Researcher: How does a small helical binder cover a surface that mixes greasy side chains with polar groups needing hydrogen-bond partners? That is the problem at this site on 3-demethylubiquinone-9 3-methyltransferase from Bacillales.

The target sequence: MILTMNPYLMLDGDGQAAIEFYQDALNAEVIMIQTYGDLPEQPDSPMASVNKDLILHAHLKLGEMDLMISDQCLDVDPERFPQQSGSPVTIALTTNNVEMTTEVFQKLASGGKEIAPLEKTFFSPLYGQVIDKFGITWHVTTQEESSN

The starting minibinder: MKIEELLEIINEKFEKGKREGISPTSVFFDIYDILYDDAVNGPPESAKNYRDNLRILIFAFSMAMFMIRRAQ

The two are predicted to dock like this:
């Protein structure tokens, strides 16, 4: 069965403002904020020139529901790389078994575009990313319980 | 970089980080440097895939942090 569904907003520099806005508007609890400024300084890294206030990952809680936010554009030169596929609003969907994850992913991919094929990952027995035929990006993950 | 190659790097480095007590933020930084270098200095496909790959890396980092916070 589907266990959870939560938005993951992948923004273009507005992450701090969005967190403050949703915290007030939705009475959301901030569980975690990680910025690029929280990383250790590495002067030889390309990250050295990134705006330190950009959101690497934020997790808000709305009662028992989750909202995730990141800033996905780190470049000062937006013409260097093509834009990502799909919309900035994405949906993280978690099922409790690999068979349902496979079925859901295949149905979502019908008339759409697979961004990441279904594969085992360090965080899930089966994960994939797909843009459906309506332009909505989905992260489909599996969380199997090993006990009862 | 092809997505399959990125996922392999993500899996290897995050699993190693977990075993060795290396923070997910340090793991993210290490993978990001590899991804960016490949996008700039690698074949043209790497530049074309860069933002899609970065989105996946950011999602993987989020899952690492989410798993740690939900640990019992």
């Amino acid at each position: 069965m589907i266990l959870t569904m939560n938005p993951y907003l992948m923004l273009d520099g507005d992450g701090q403002a969005a967190i403050e806005f949703y915290q007030d508007a939705l009475n959301a609890e901030v569980i975690m904020i990680q910025t690029y400024g929280d990383l250790p300084e590495q002067p030889d890294s390309p990250m050295a020139s990134v705006n330190k206030d950009l959101i690497l990952h934020a997790h808000l809680k709305l009662g028992e529901m989750d909202l995730m936010i990141s800033d996905q554009c780190l470049d000062v030169d937006p013409e260097r790389f093509p834009q990502q596929s799909g919309s900035p609003v994405t949906i993280a969907l978690t099922t409790n078994n690999v068979e349902m994850t496979t079925e859901v992913f295949q149905k979502l991919a019908s008339g759409g575009k697979e961004i990441a094929p279904l594969e085992k990952t360090f965080f899930s027995p089966l994960y994939g990313q797909v843009i459906d035929k309506f332009g909505i990006t989905w992260h489909v993950t599996t969380q199997e319980e090993s006990s009862n | 970089m092809k997505i399959e190659e990125l996922l392999e790097i993500i899996n290897e480095k995050f699993e190693k980080g977990k075993r060795e007590g290396i923070s997910p933020t340090s793991v993210f930084f290490d993978i990001y440097d590899i991804l960016y270098d490949d996008a700039v200095n690698g074949p043209p496909e790497s530049a074309k895939n860069y933002r899609d790959n970065l989105r996946i890396l950011i999602f993987a980092f989020s899952m690492a942090m989410f798993m740690i916070r939900r640990a019992q």

Modeller: Each candidate makes one edit to the template, the best design so far. All structures and outcomes here come from computational predictions of the interface, not from measurement.

Researcher: Binder I3, in helix 1, rests against target A116. How does I3A rank against the starting template?

Modeller: The candidate is predicted to bind far more strongly and becomes the template. Alanine still touches A116, while binder L7 gains target Y127 and binder I56 reaches A116. The smaller side chain probably lets the helices settle closer.

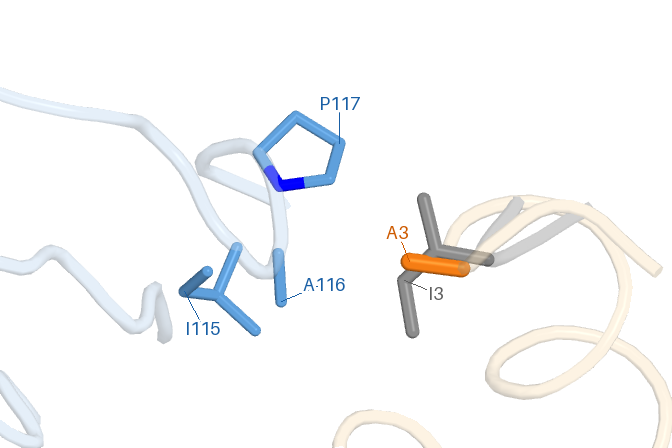
I3A beside target I115, A116 and P117, with the old side chain gray, the new one orange and target residues blue. The close-ups each come from a single predicted structure, whose polar contacts are dashed; only those that persist from model to model count as bonds in the text.

Researcher: Binder I58, in helix 3, lies against target Q72. Is I58Y better, worse or a tie?

Modeller: Worse in the prediction, so I58 stays. Tyrosine hydrogen-bonds to target Y36 and the D71 backbone, but binder F28 loses target Y36, and binder D52 loses its bonds to target S85. The larger ring may gain contacts at its neighbours' expense.

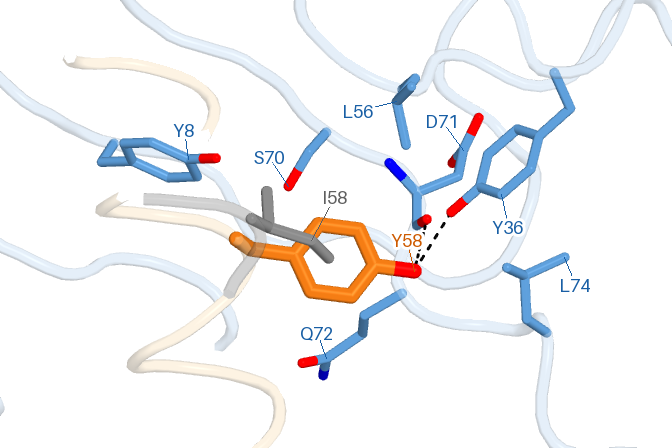
I58Y with target Y8, Y36, L56, D71 and Q72.

Researcher: Binder F29, in helix 2, touches target L39 and M47. Is F29L likely to hurt?

Modeller: No, it is predicted to help, and it joins the template. Leucine keeps M47 and trades L39 for target P40 and Q42. A compact, branched side chain may fit this loop better than a flat ring.

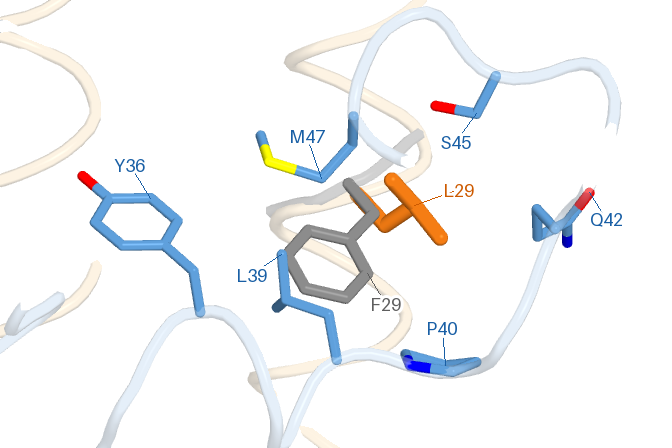
F29L with target L39, P40, Q42 and M47.

Researcher: Binder R55, in helix 3, hydrogen-bonds to target Q72 and T137. Would R55V make a stronger or weaker binder?

Modeller: Neither; predicted binding is comparable, and R55 stays. Valine sits against target M10 and Q72, so nonpolar contact may offset the lost hydrogen bonds.

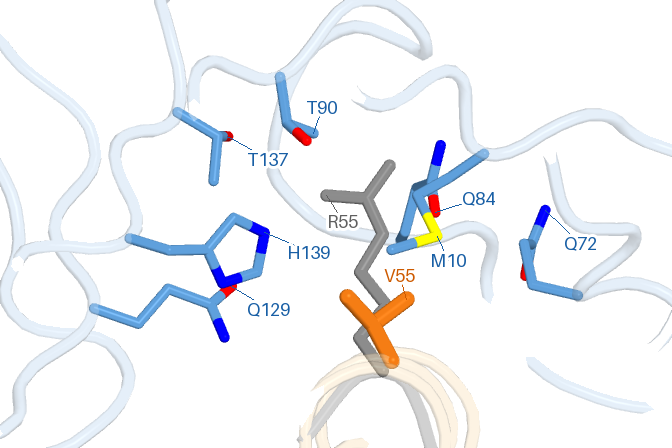
R55V with target M10, Q72 and T137.

Researcher: Binder S26, in helix 2, only grazes target P40. Is S26W likely to strengthen binding?

Modeller: No, it is modelled as neutral, so the template keeps serine. Tryptophan covers target P40 and Q42, while binder R55 loses its bond to target T137. Extra bulk against this loop seems to add little.

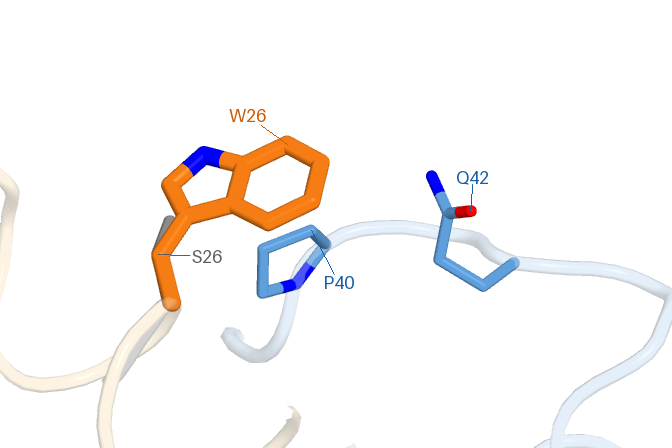
S26W with target P40 and Q42.

Researcher: Binder N11, in helix 1, touches target T121 and hydrogen-bonds to the backbone of target K120 and F122. Characterise the outcome of N11S.

Modeller: Predicted binding is unchanged, and N11 stays. Serine gives up K120 but keeps the F122 bond and nestles against that residue, which may be enough.

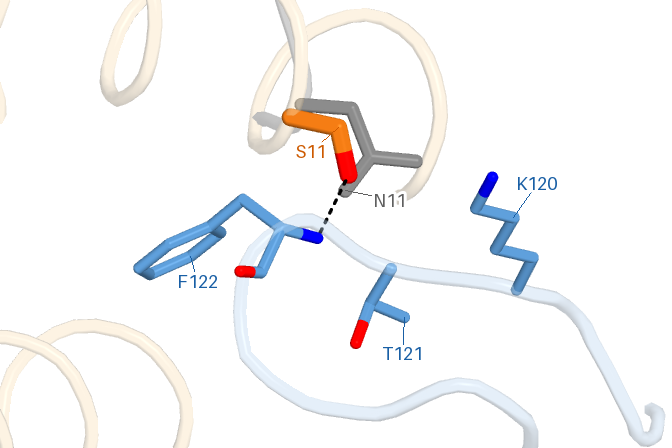
N11S with target K120, T121 and F122.

Researcher: Binder R51, in helix 3, hydrogen-bonds to the target's P82 backbone and touches its Q84. Which binds more strongly, R51F or the template?

Modeller: Neither; they look equivalent in the prediction, and the template stands. Phenylalanine lies against target F81 and Q84, which suggests the backbone bond is dispensable.

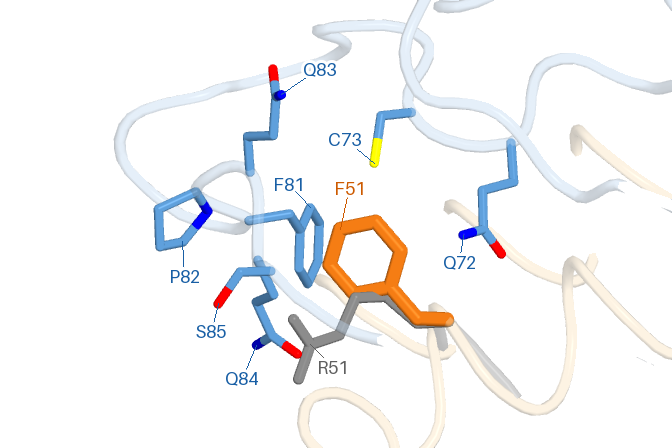
R51F with target F81, P82 and Q84.

Researcher: Binder E4, in helix 1, leans on target P117. Is E4N better, worse or a tie?

Modeller: A predicted tie, so E4 stays. Asparagine merely brushes target P117 and E119, so close contact here probably contributes little.

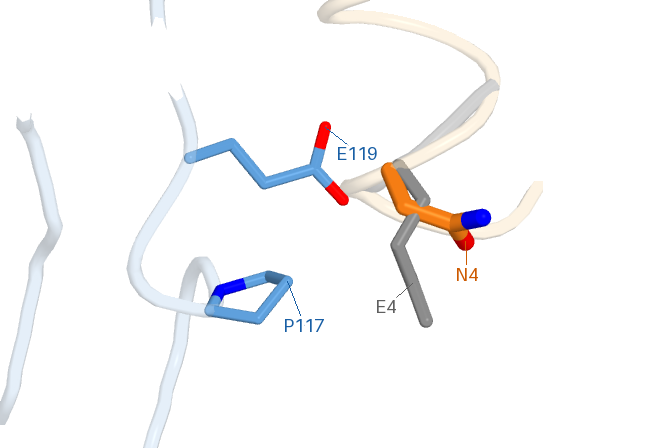
E4N with target P117 and E119.

Researcher: Binder R70, near the end of helix 3, hardly reaches target Q143. Would R70A hurt the interaction?

Modeller: No, it is expected to stay the same, and the template is kept. Alanine has no lasting target contact, but arginine apparently has little to lose.

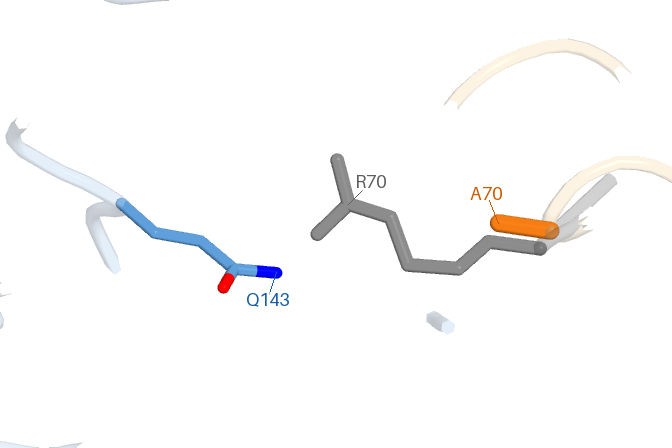
R70A with target Q143.

Researcher: Back to binder R51, with its bond to the target's P82 backbone and its contact with Q84. Would R51K be stronger or weaker?

Modeller: Far weaker in the prediction, so R51 stays. The whole binder shifts: lysine meets target D75, and binder A3, E4 and L7 lose target A116, P117 and E119, respectively. Since phenylalanine is tolerated here, losing arginine's bond cannot be the whole reason. The contacts don't explain why lysine moves the binder.

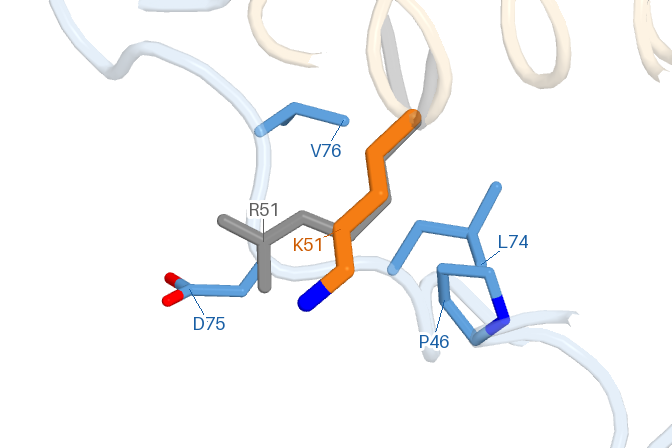
R51K, with the old binder laid onto the new pose, beside target P46, L74, D75 and V76.

Researcher: Binder D52, in helix 3, sits against target I115. Is D52M likely to strengthen binding?

Modeller: No, the prediction is neutral, and D52 stays. Methionine also touches I115, and making that contact greasier seems to bring no net gain.

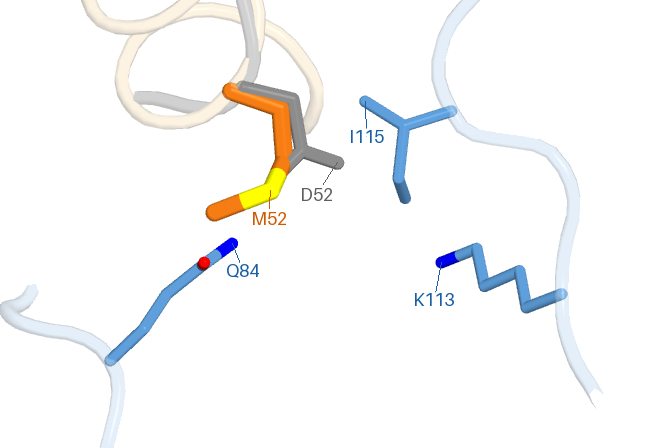
D52M with target Q84, K113 and I115.

Researcher: Characterise D52F, which replaces the same aspartate beside target I115.

Modeller: Unchanged binding is predicted, so the template stands. The ring touches target Q84 as well as I115. With either hydrophobic replacement, binder Y32 loses target L74, so small gains and losses may cancel.

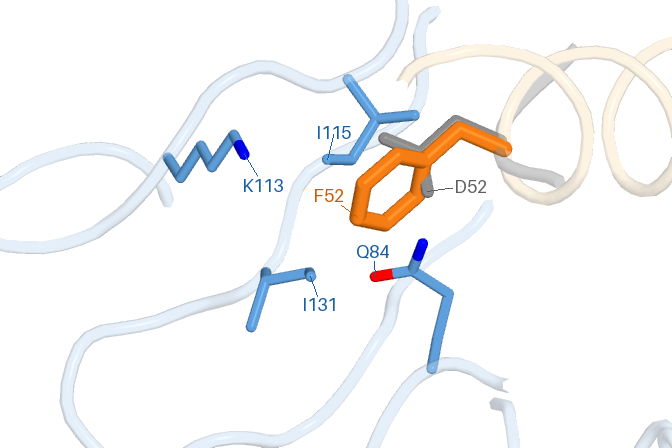
D52F with target Q84, K113, I115 and I131.

Researcher: Binder F66, in helix 3, has no consistent target contact in this template. Rank F66E against it.

Modeller: The candidate appears stronger in the prediction and becomes the template. Glutamate hydrogen-bonds to target H57 and H59 and lies against H59 and M68. Histidines can donate hydrogen bonds to a carboxylate, so this patch probably favors an acceptor over a nonpolar ring.

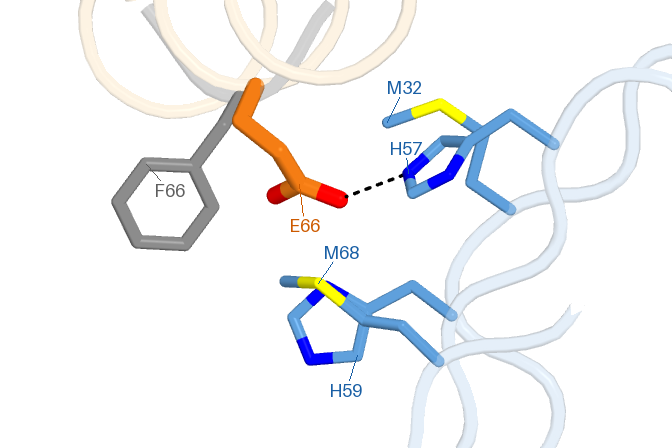
F66E with target M32, H57, H59 and M68.

Researcher: Binder S62, a helical turn away, hydrogen-bonds to target Y8 and H57. Is S62E better, worse or a tie?

Modeller: Worse, as computed, so S62 stays. Glutamate keeps the H57 bond and reaches target M68, but no longer bonds to Y8. It may be too long to bridge the pair, and its charge may sit poorly beside binder E66.

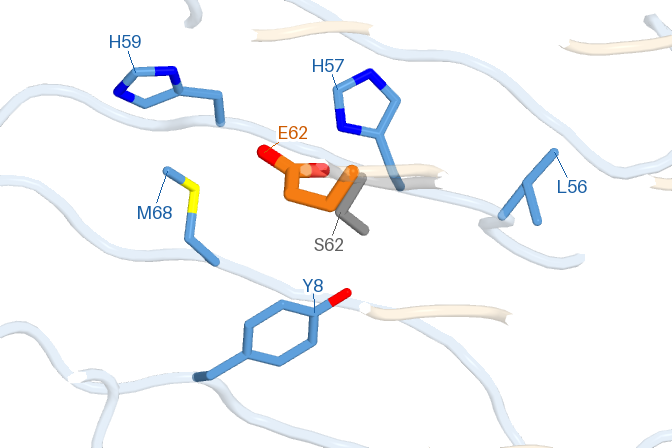
S62E with target Y8, H57 and M68.

Researcher: Binder L7, in helix 1, contacts target E119 and Y127. Is L7Q likely to hurt?

Modeller: No, the modelled interaction stays about the same, and L7 remains. Glutamine keeps E119 and exchanges Y127 for target T121, while binder A3 loses target A116. This partly polar patch seems to accept either side chain.

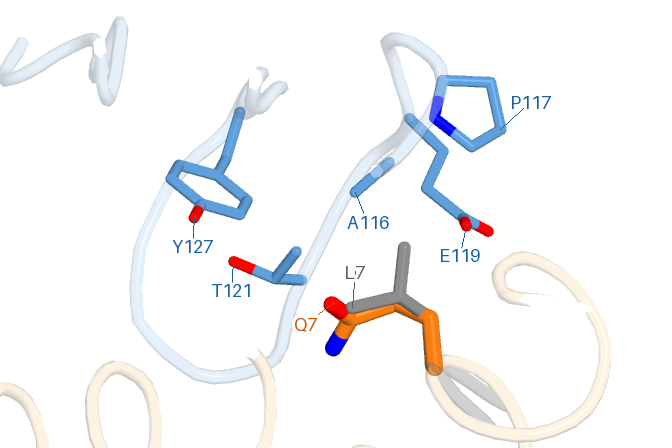
L7Q with target A116, E119, T121 and Y127.

Researcher: Binder F61, in helix 3, lies across target Q34, L56 and H57. Would F61Y bind more strongly or more weakly?

Modeller: Neither; the predictions are comparable, and F61 stays. Tyrosine keeps those contacts and adds a hydrogen bond to Q34, which may only repay the cost of taking its hydroxyl out of water.

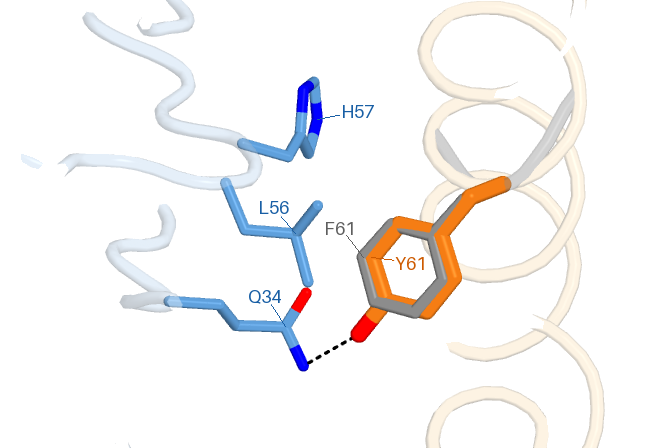
F61Y with target Q34, L56 and H57.

Researcher: The binder's own Y36, in helix 2, touches target P46, V76 and F81 and hydrogen-bonds to target D77. Is Y36A likely to strengthen binding?

Modeller: No, it is predicted to be neutral, and the template keeps tyrosine. Alanine retains only P46, while the backbone of binder V40 gains a hydrogen bond to target R80. That may compensate, or the ring may matter less than its contacts suggest.

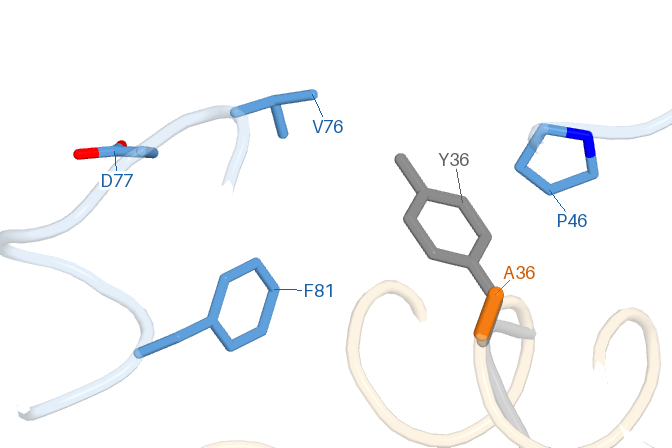
Binder Y36A with target P46, V76, D77 and F81.

Researcher: In this template, binder R51 touches target F81 and Q84 and bonds to the F81 backbone. Characterise the outcome of R51E.

Modeller: Predicted binding is unchanged, so R51 stays. Glutamate keeps only Q84. With both an acid and an aromatic tolerated, positive charge seems unnecessary here, and lysine's effect remains unexplained.

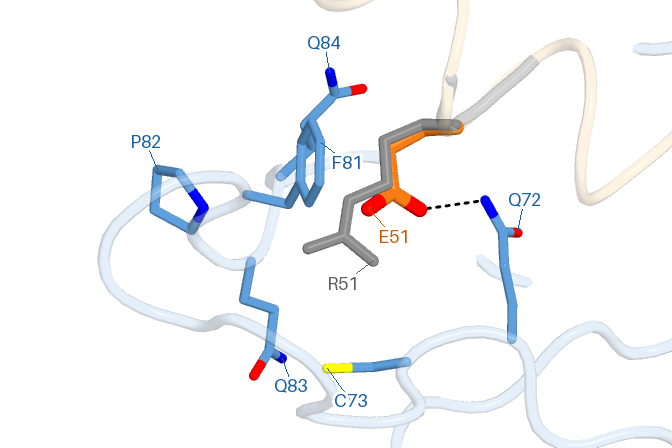
R51E with target F81, P82 and Q84.

Researcher: Which design ranks best overall?

Modeller: The template carrying I3A/F29L/F66E, which has a confidently modelled interface and is predicted to bind far better than the start.

Its sequence: MKAEELLEIINEKFEKGKREGISPTSVFLDIYDILYDDAVNGPPESAKNYRDNLRILIFAFSMAMEMIRRAQ

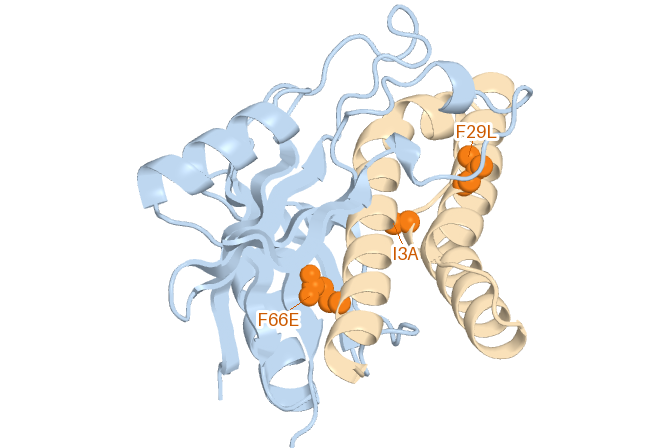
The whole final complex, with the target pale blue, the binder pale orange and the side chains of I3A/F29L/F66E as orange spheres.

Researcher: What does this target want from a binder?

Modeller: The predictions favor helix 3 lying across the target's strands, with precisely sized polar groups: a short serine at binder position 62 bridging target Y8 and H57, and glutamate at 66 reaching target H57 and H59. Nearby, binder position 61 takes phenylalanine or tyrosine, while 58 prefers isoleucine to tyrosine. On the other helices, they favor a small residue at 3, facing target A116, which gives the largest gain, and leucine at 29 against target P40, Q42 and M47.

Binder F59 sits among target Y8, F123, Y127 and H139, and binder I10, F14, A60 and A64 surround target F122. These nonpolar contacts look central, though no candidate tests them.

The predictions argue against tyrosine at binder position 58, glutamate at 62 and especially lysine at 51, conservative as that edit looks. Extra hydrophobic bulk at 26 or 52 brings no predicted benefit, so fit appears to matter more than added contact.